Mutations in a minibinder against a Streptomyces antitoxin

The binder covers a surface of helices and strands on a Streptomyces type II toxin-antitoxin system prevent-host-death family antitoxin, possibly one domain of the full protein.

Target: MTAPKIEHEERIADVRNSFADAVGRARYSDETTVLTSRGKRVAVIVSLDFYERALAALGENRVLVDSES

Starting binder: LIKVKIDDLELEIEKIKEREEEFKPGVILVVIEYRIRTPDGKTLSEFLRGYDKKTKNSHVVVFIFTETPDGKKLLIMARFKNGKLRLRIFYLN

Co-folded model of the target and the binder:
């Protein structure tokens, strides 16, 4: 059962102006923000803790790419 | 422009816009909008991410779900760590 995790669905255009709110929800309440574009769900903003759990569940079938900056 | 080439997968990740946003007093996020496209210019997805201006690390991770024209379904996990954009890419099919 994956409820009762709270998901906030927002258009990318709307989150573009309030990214800090999505960060706060993730950090303090472990709530995700689902981003939509033209009616499609295209991305999710998640906490670092959720990310680490997802990596553990996915195992070693991944490719790591770092950019130089 | 960030270029990714893995086997027969080629992606270009382009920074579109950058701005700063106050998260709370004393903490500034650098928020960046990116576009993911194929080398022939087809846009696959757009995403936002942010990192802490002082620490140079993200406070969150963005999971991006997209599909290439040849039918590869991807999960891209994007964050900023130690001043670098870090991507982890998984095939879902």

Structures and outcomes alike come from computer prediction, with nothing measured experimentally. Each trial is compared with the parent sequence, the best design up to that point. All mutations are in the binder.

Trial 1. E21->W + L48->F + R79->M + K84->A is computed to be unfavorable. Tryptophan lies along target R16 through A20 but gives up the glutamate's hydrogen bonds to the backbone of target F19 and A20, while alanine forfeits a salt bridge to target E68. Positions 48 and 79 keep their partners, so the lost polar contacts are a plausible cause.

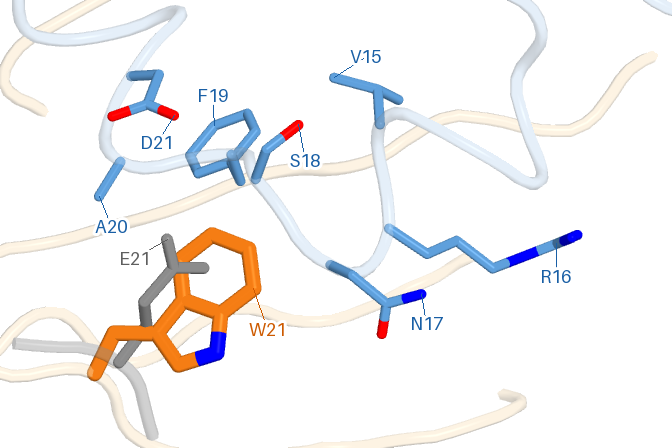
E21->W beside target R16 through A20, with the old side chain gray, the new one orange and target residues blue. Throughout, dashed lines are the polar contacts of just the one model drawn; the discussion ignores those that don't recur across predictions.

Trial 2. E46->Q + R49->V + F80->T makes essentially no computed difference, and the parent sequence stays. All three original residues only graze the target, which may explain the tolerance.

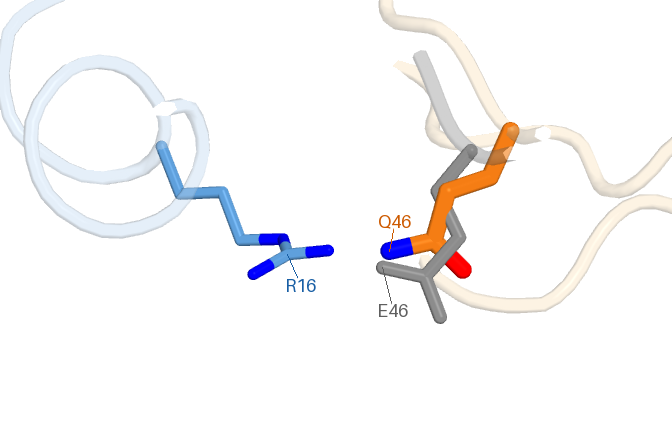
E46->Q near target R16.

Trial 3. L48->Y + V62->D is computed to be strongly unfavorable, leaving no reliable binding pose. The leucine had rested against a largely nonpolar patch of target I12, V15, R16 and F19, and the valine lay near target A43 through I45. A bulky phenol and a carboxylate may both be hard to accommodate there.

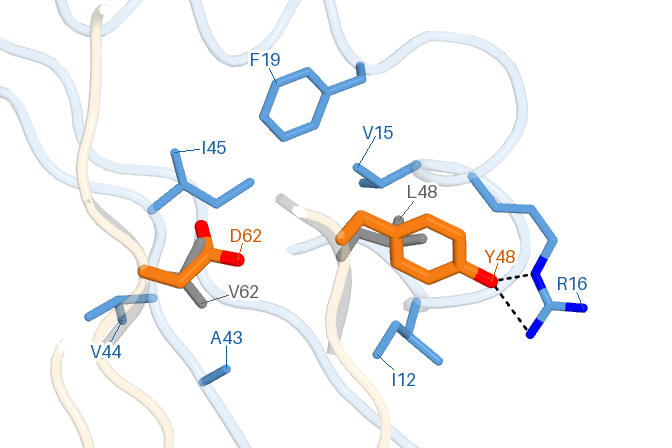
L48->Y + V62->D with target I12, V15, R16, F19 and A43 through I45.

Trial 4. For L1->S + K5->R + R19->F, the computed effect is favorable, and all three enter the parent sequence. Phenylalanine packs against target R16, whose backbone the arginine had hydrogen bonded, perhaps relieving repulsion between like charges. Positions 1 and 5 make little or no contact. Elsewhere, binder R88 gains a hydrogen bond to target N61 and binder K84 loses its salt bridge.

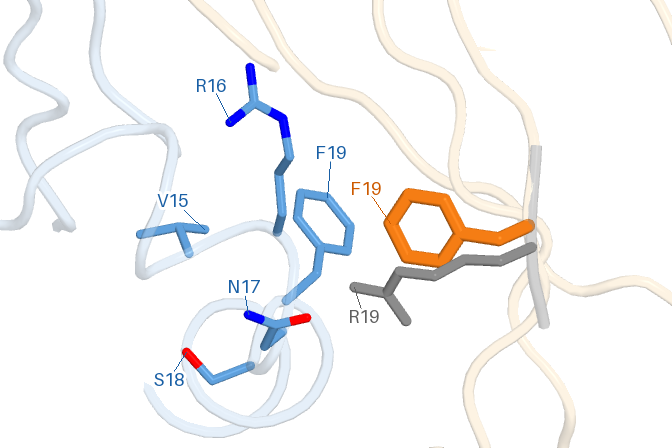
R19->F beside target V15 through F19.

Trial 5. L48->V + V61->Y + V62->F + M77->W is computed to be highly unfavorable, and no dependable complex emerges. Binder V61 and M77 both touched target Y51, so larger rings at both may crowd it. Valine may also underfill the patch around target I12.

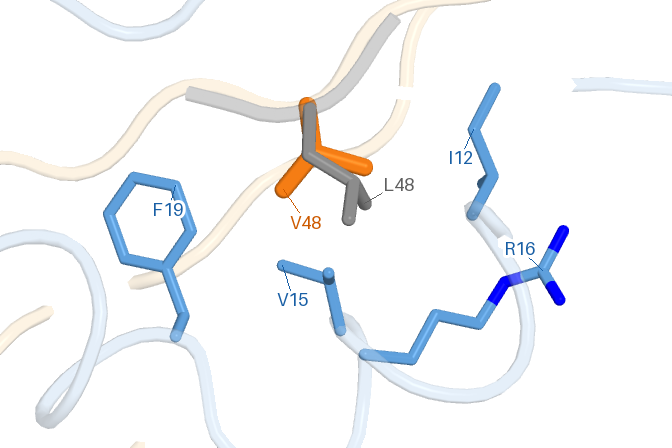
L48->V, overlaid on the parent pose, with target I12, V15, R16 and F19.

Trial 6. R49->D + V61->G is computed to be favorable and is carried forward. Glycine keeps the backbone hydrogen bond to target V46 but no longer packs against target Y51. Binder M77 now reaches target L55, and binder R79 gains contact with target L48 and a salt bridge to E52, suggesting that the smaller residue lets this helix settle differently. Position 49 only brushes target F19 in either form, and neither mutation is tested alone.

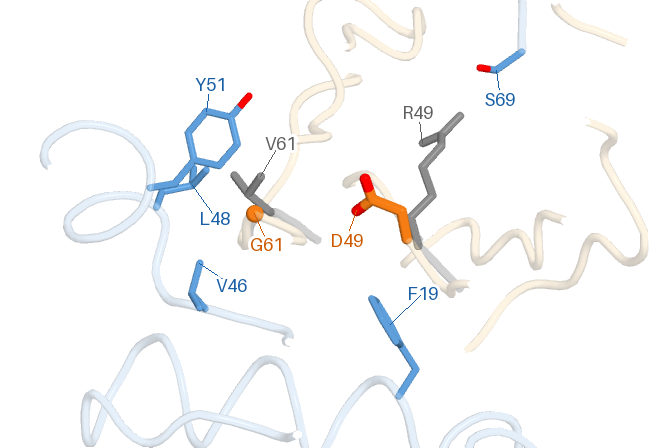
V61->G + R49->D with target F19, V46, L48 and Y51.

Trial 7. H59->Y + R88->S proves strongly unfavorable in the computation, with no trustworthy pose. The histidine had touched target V23 and hydrogen bonded to R27, an arrangement tyrosine may not reproduce. Serine is probably too short to replace the arginine against target L55 and N61.

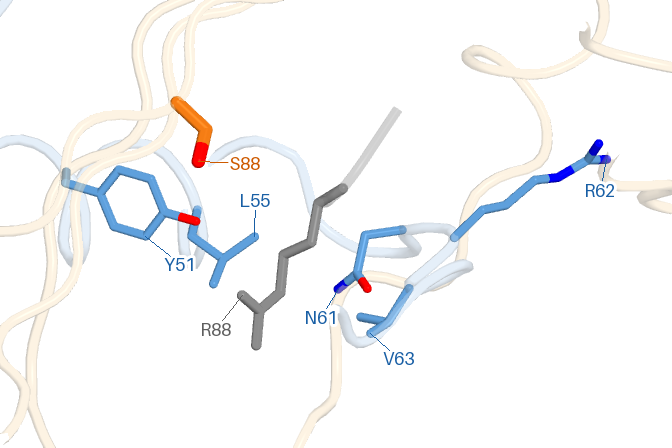
R88->S, overlaid on the parent pose, near target Y51, L55 and N61.

Trial 8. The computed result of E21->I + D49->I + L85->Y + R86->N is unfavorable. Isoleucine at 21 still touches target F19 and A20 but cannot hydrogen bond to their backbone. Position 85 loses its backbone hydrogen bond to target S67, and position 86 its salt bridge to D66. Position 49 remains marginal, so these polar losses are the likelier explanation.

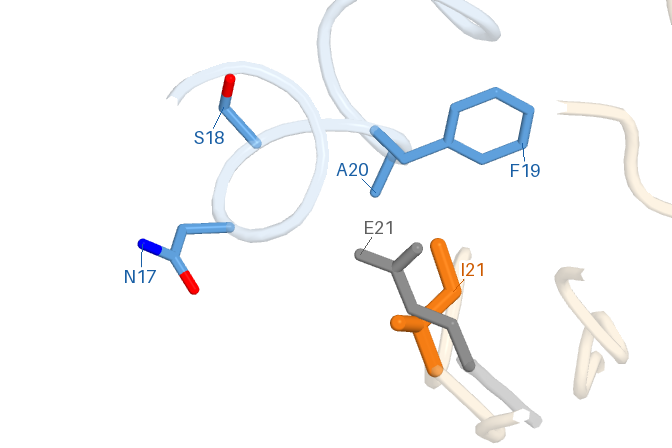
E21->I beside target N17 through A20.

Trial 9. I6->L + K17->R + G61->S + L85->I is computed to be markedly unfavorable, and the placement of the binder becomes uncertain. In the parent sequence these positions meet target R62, R16, V46 and S67, respectively. Those contacts do not explain so large an effect from such conservative substitutions.

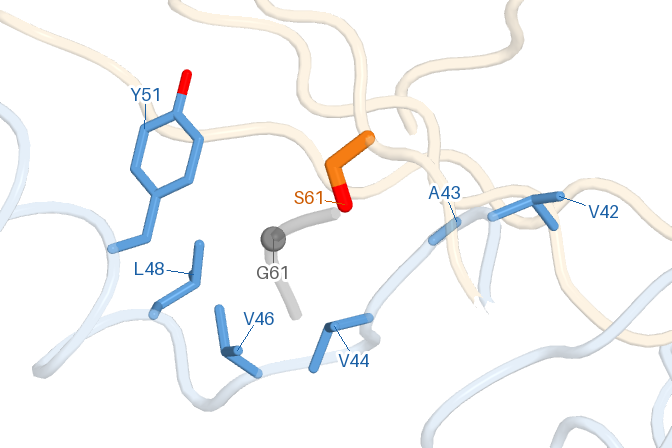
G61->S, overlaid on the parent pose, near target V44, V46 and Y51.

Trial 10. With F19->D + E33->D + L87->E + F90->L, the computed effect is severely unfavorable and no pose is convincing. Binder F19 had packed against target R16, and binder F90 against target L55, L58 and N61. Shortening E33 may strain its salt bridge to target R16, while glutamate at 87 puts a charge where leucine met nonpolar target V65.

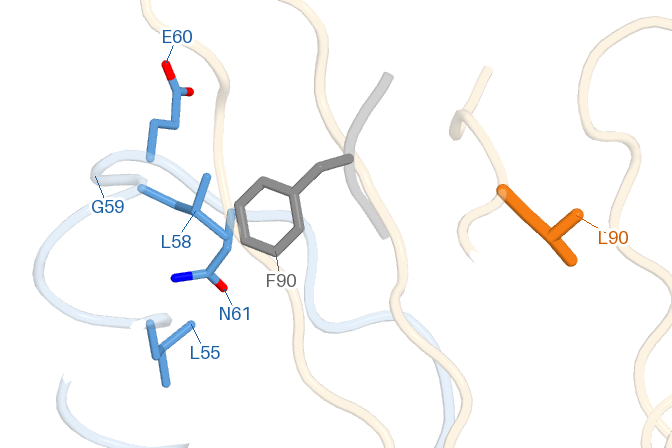
F90->L, overlaid on the parent pose, near target L55, L58 and N61.

Trial 11. L29->I + L87->A is computed to be strongly unfavorable, with no well-defined complex. Binder L29 had contacted target F19, A20 and V23, and binder L87 target V65. Altered branching at the first site or lost nonpolar bulk at the second could be responsible.

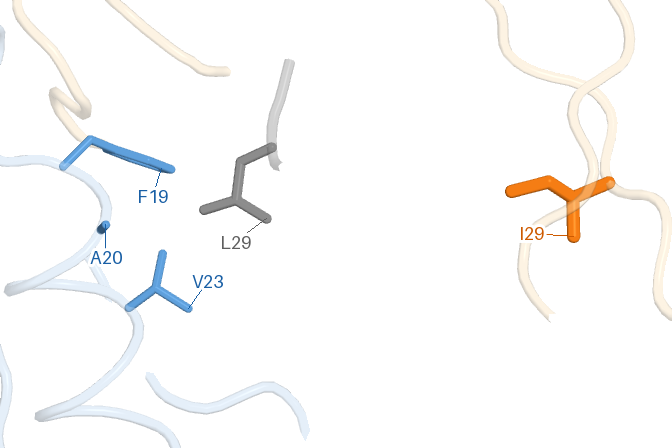
L29->I, overlaid on the parent pose, with target F19, A20 and V23.

Trial 12. D49->V + H59->D + F63->W has a large unfavorable computed effect. Aspartate at 59 forms a salt bridge with target R27 but loses the histidine's contact with V23. Tryptophan retains the phenylalanine's partners, target V44, V46, F50, Y51 and A54, and position 49 stays peripheral. Lost packing or a poorer fit of the larger ring may outweigh the new charge pair.

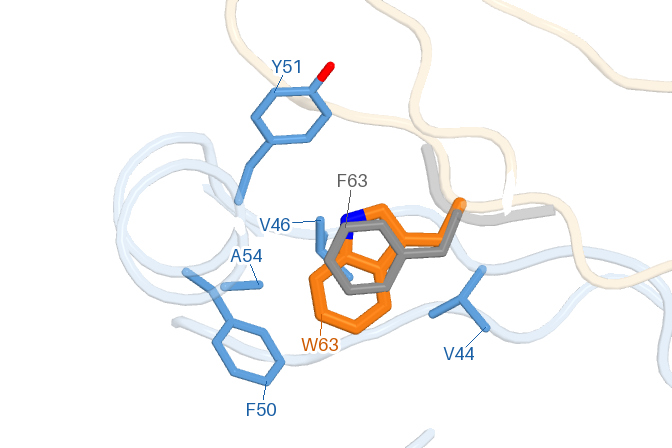
F63->W among target V44, V46, F50, Y51 and A54.

Trial 13. E21->M + Y51->G + V60->M + A78->G is computed to be highly unfavorable, and the pose shifts. Position 21 loses its hold on target S18 through A20, and position 60 keeps target V23 but loses I45. Binder Y51 and A78 had little or no target contact, though glycines there could loosen the binder's own sheet.

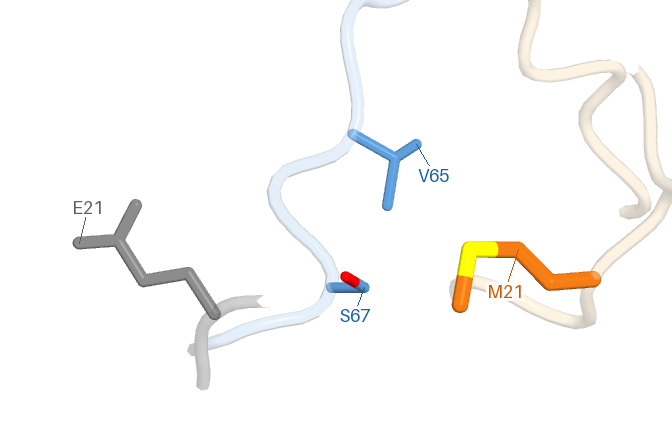
E21->M, with the parent binder overlaid on the variant's pose, and target V65 and S67.

Trial 14. I64->S + R79->P is computed to be unfavorable. Serine adds a hydrogen bond to the backbone of target V42, which the isoleucine scarcely touched. Proline still meets target Y51 but loses the arginine's contact with target L48 and its salt bridge to E52. Lacking an amide hydrogen, it may also disturb its strand.

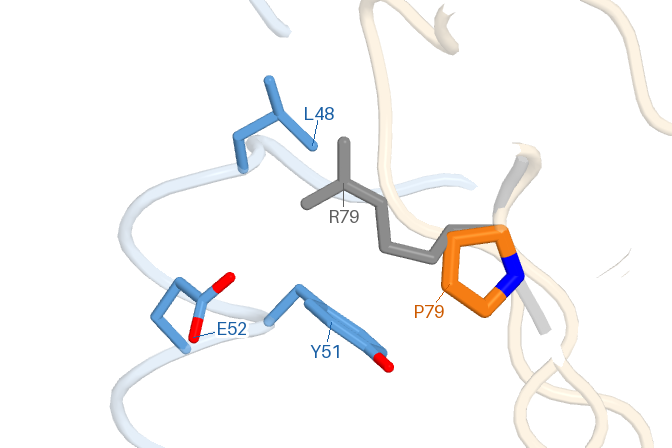
R79->P with target L48, Y51 and E52.

Trial 15. V60->N + R79->Q + I89->L comes out strongly unfavorable in the computation, without a credible pose. Asparagine puts a polar group where valine met target V23 and I45, and neutral glutamine cannot form the salt bridge to target E52. Binder I89 had paired with the backbone of target R62, and leucine is somewhat less suited to a strand.

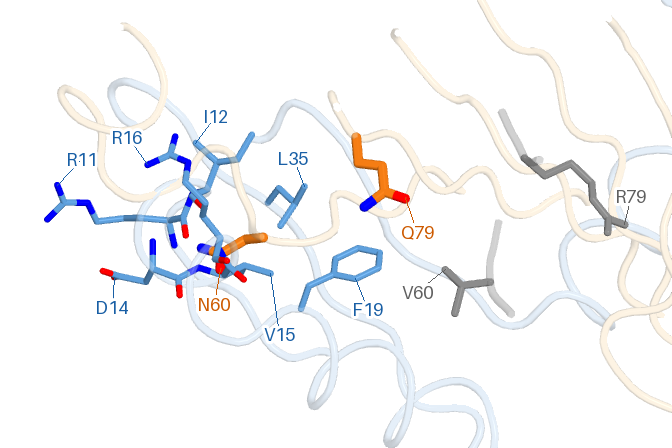
V60->N + R79->Q, overlaid on the parent pose, with target I12, V15, F19 and L35.

Trial 16. F19->D + L48->I + M77->L + F90->I is computed to be favorable, and all four are retained. Isoleucine at 48 keeps target I12, V15, R16 and F19 and adds L35, suggesting a fuller fit to this patch. Leucine at 77 keeps target Y51 and L55 but drops A54, while isoleucine at 90 keeps target L58 and trades L55 and N61 for R62 and V63. Aspartate at 19 makes no stable contact, and its presence here suggests it was not the sole problem in trial 10. No single mutation can be credited.

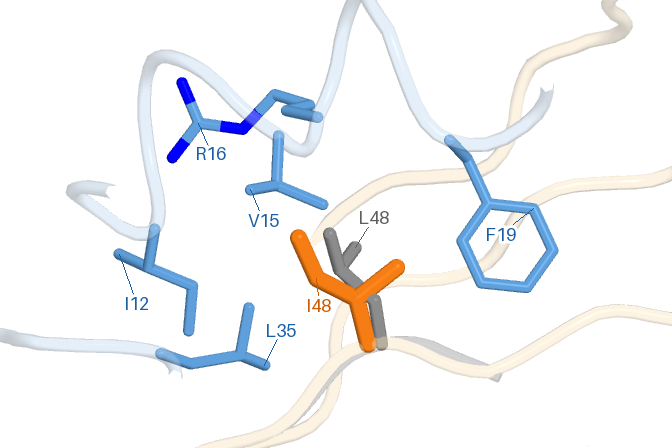
L48->I with target I12, V15, R16, F19 and L35.

Trial 17. I48->F + D49->V + H59->S is computed to be strongly unfavorable. Phenylalanine loses target V15 and L35, and serine loses both target V23 and the hydrogen bond to R27. Position 49 still only skims target F19, which points to the other two sites.

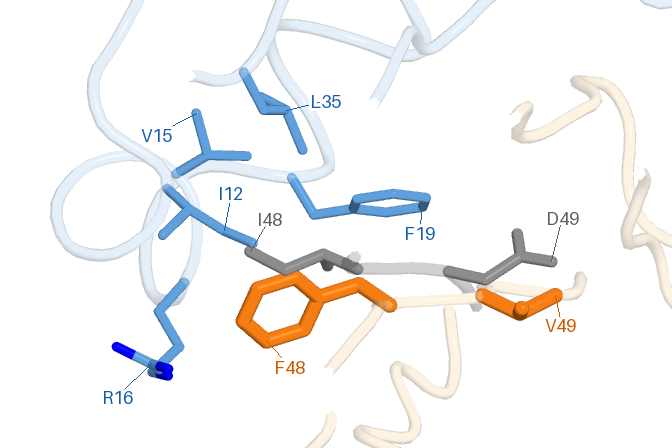
I48->F + D49->V with target I12, V15, R16, F19 and L35.

The best design combines trials 4, 6 and 16. It is predicted to be far better than the starting binder, and its modelled interface is confident.

Final binder: SIKVRIDDLELEIEKIKEDEEEFKPGVILVVIEYRIRTPDGKTLSEFIDGYDKKTKNSHVGVFIFTETPDGKKLLILARFKNGKLRLRIIYLN

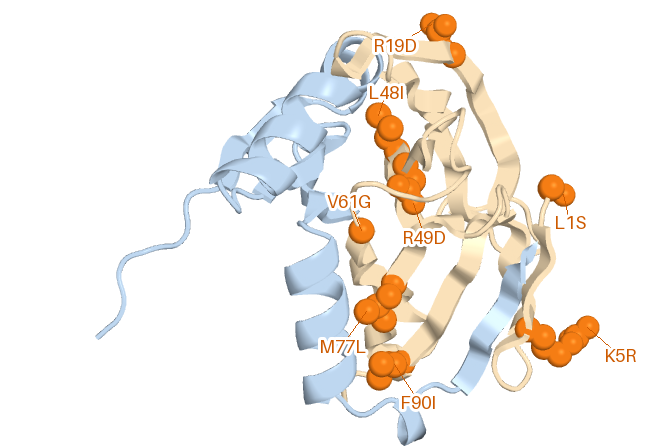
The final complex, with the target pale blue, the binder pale orange and side chains that differ from the start as orange spheres.

The predictions favor a binder that pairs its strands with the target backbone, through binder G61 and F63 at target V46 and V44, and binder L85, L87 and I89 along target L64 through S69. Nonpolar side chains cover the helices. These include isoleucine or leucine at binder 48 for target I12, V15 and F19, binder F23, L29 and V60 around target V23, and binder F63 and L77 against target Y51. Glycine is the preferred residue of those tried at binder 61.

The favored polar contacts are binder E21 with the backbone of target S18 through A20, binder H59 with target R27, and salt bridges from binder E33, R79 and R86 to target R16, E52 and D66. Because mutations came in groups, the cautions are inferences. The predictions disfavor aromatic rings at binder 48, nonpolar residues at 21, replacing H59 or R79, and shrinking or charging L87.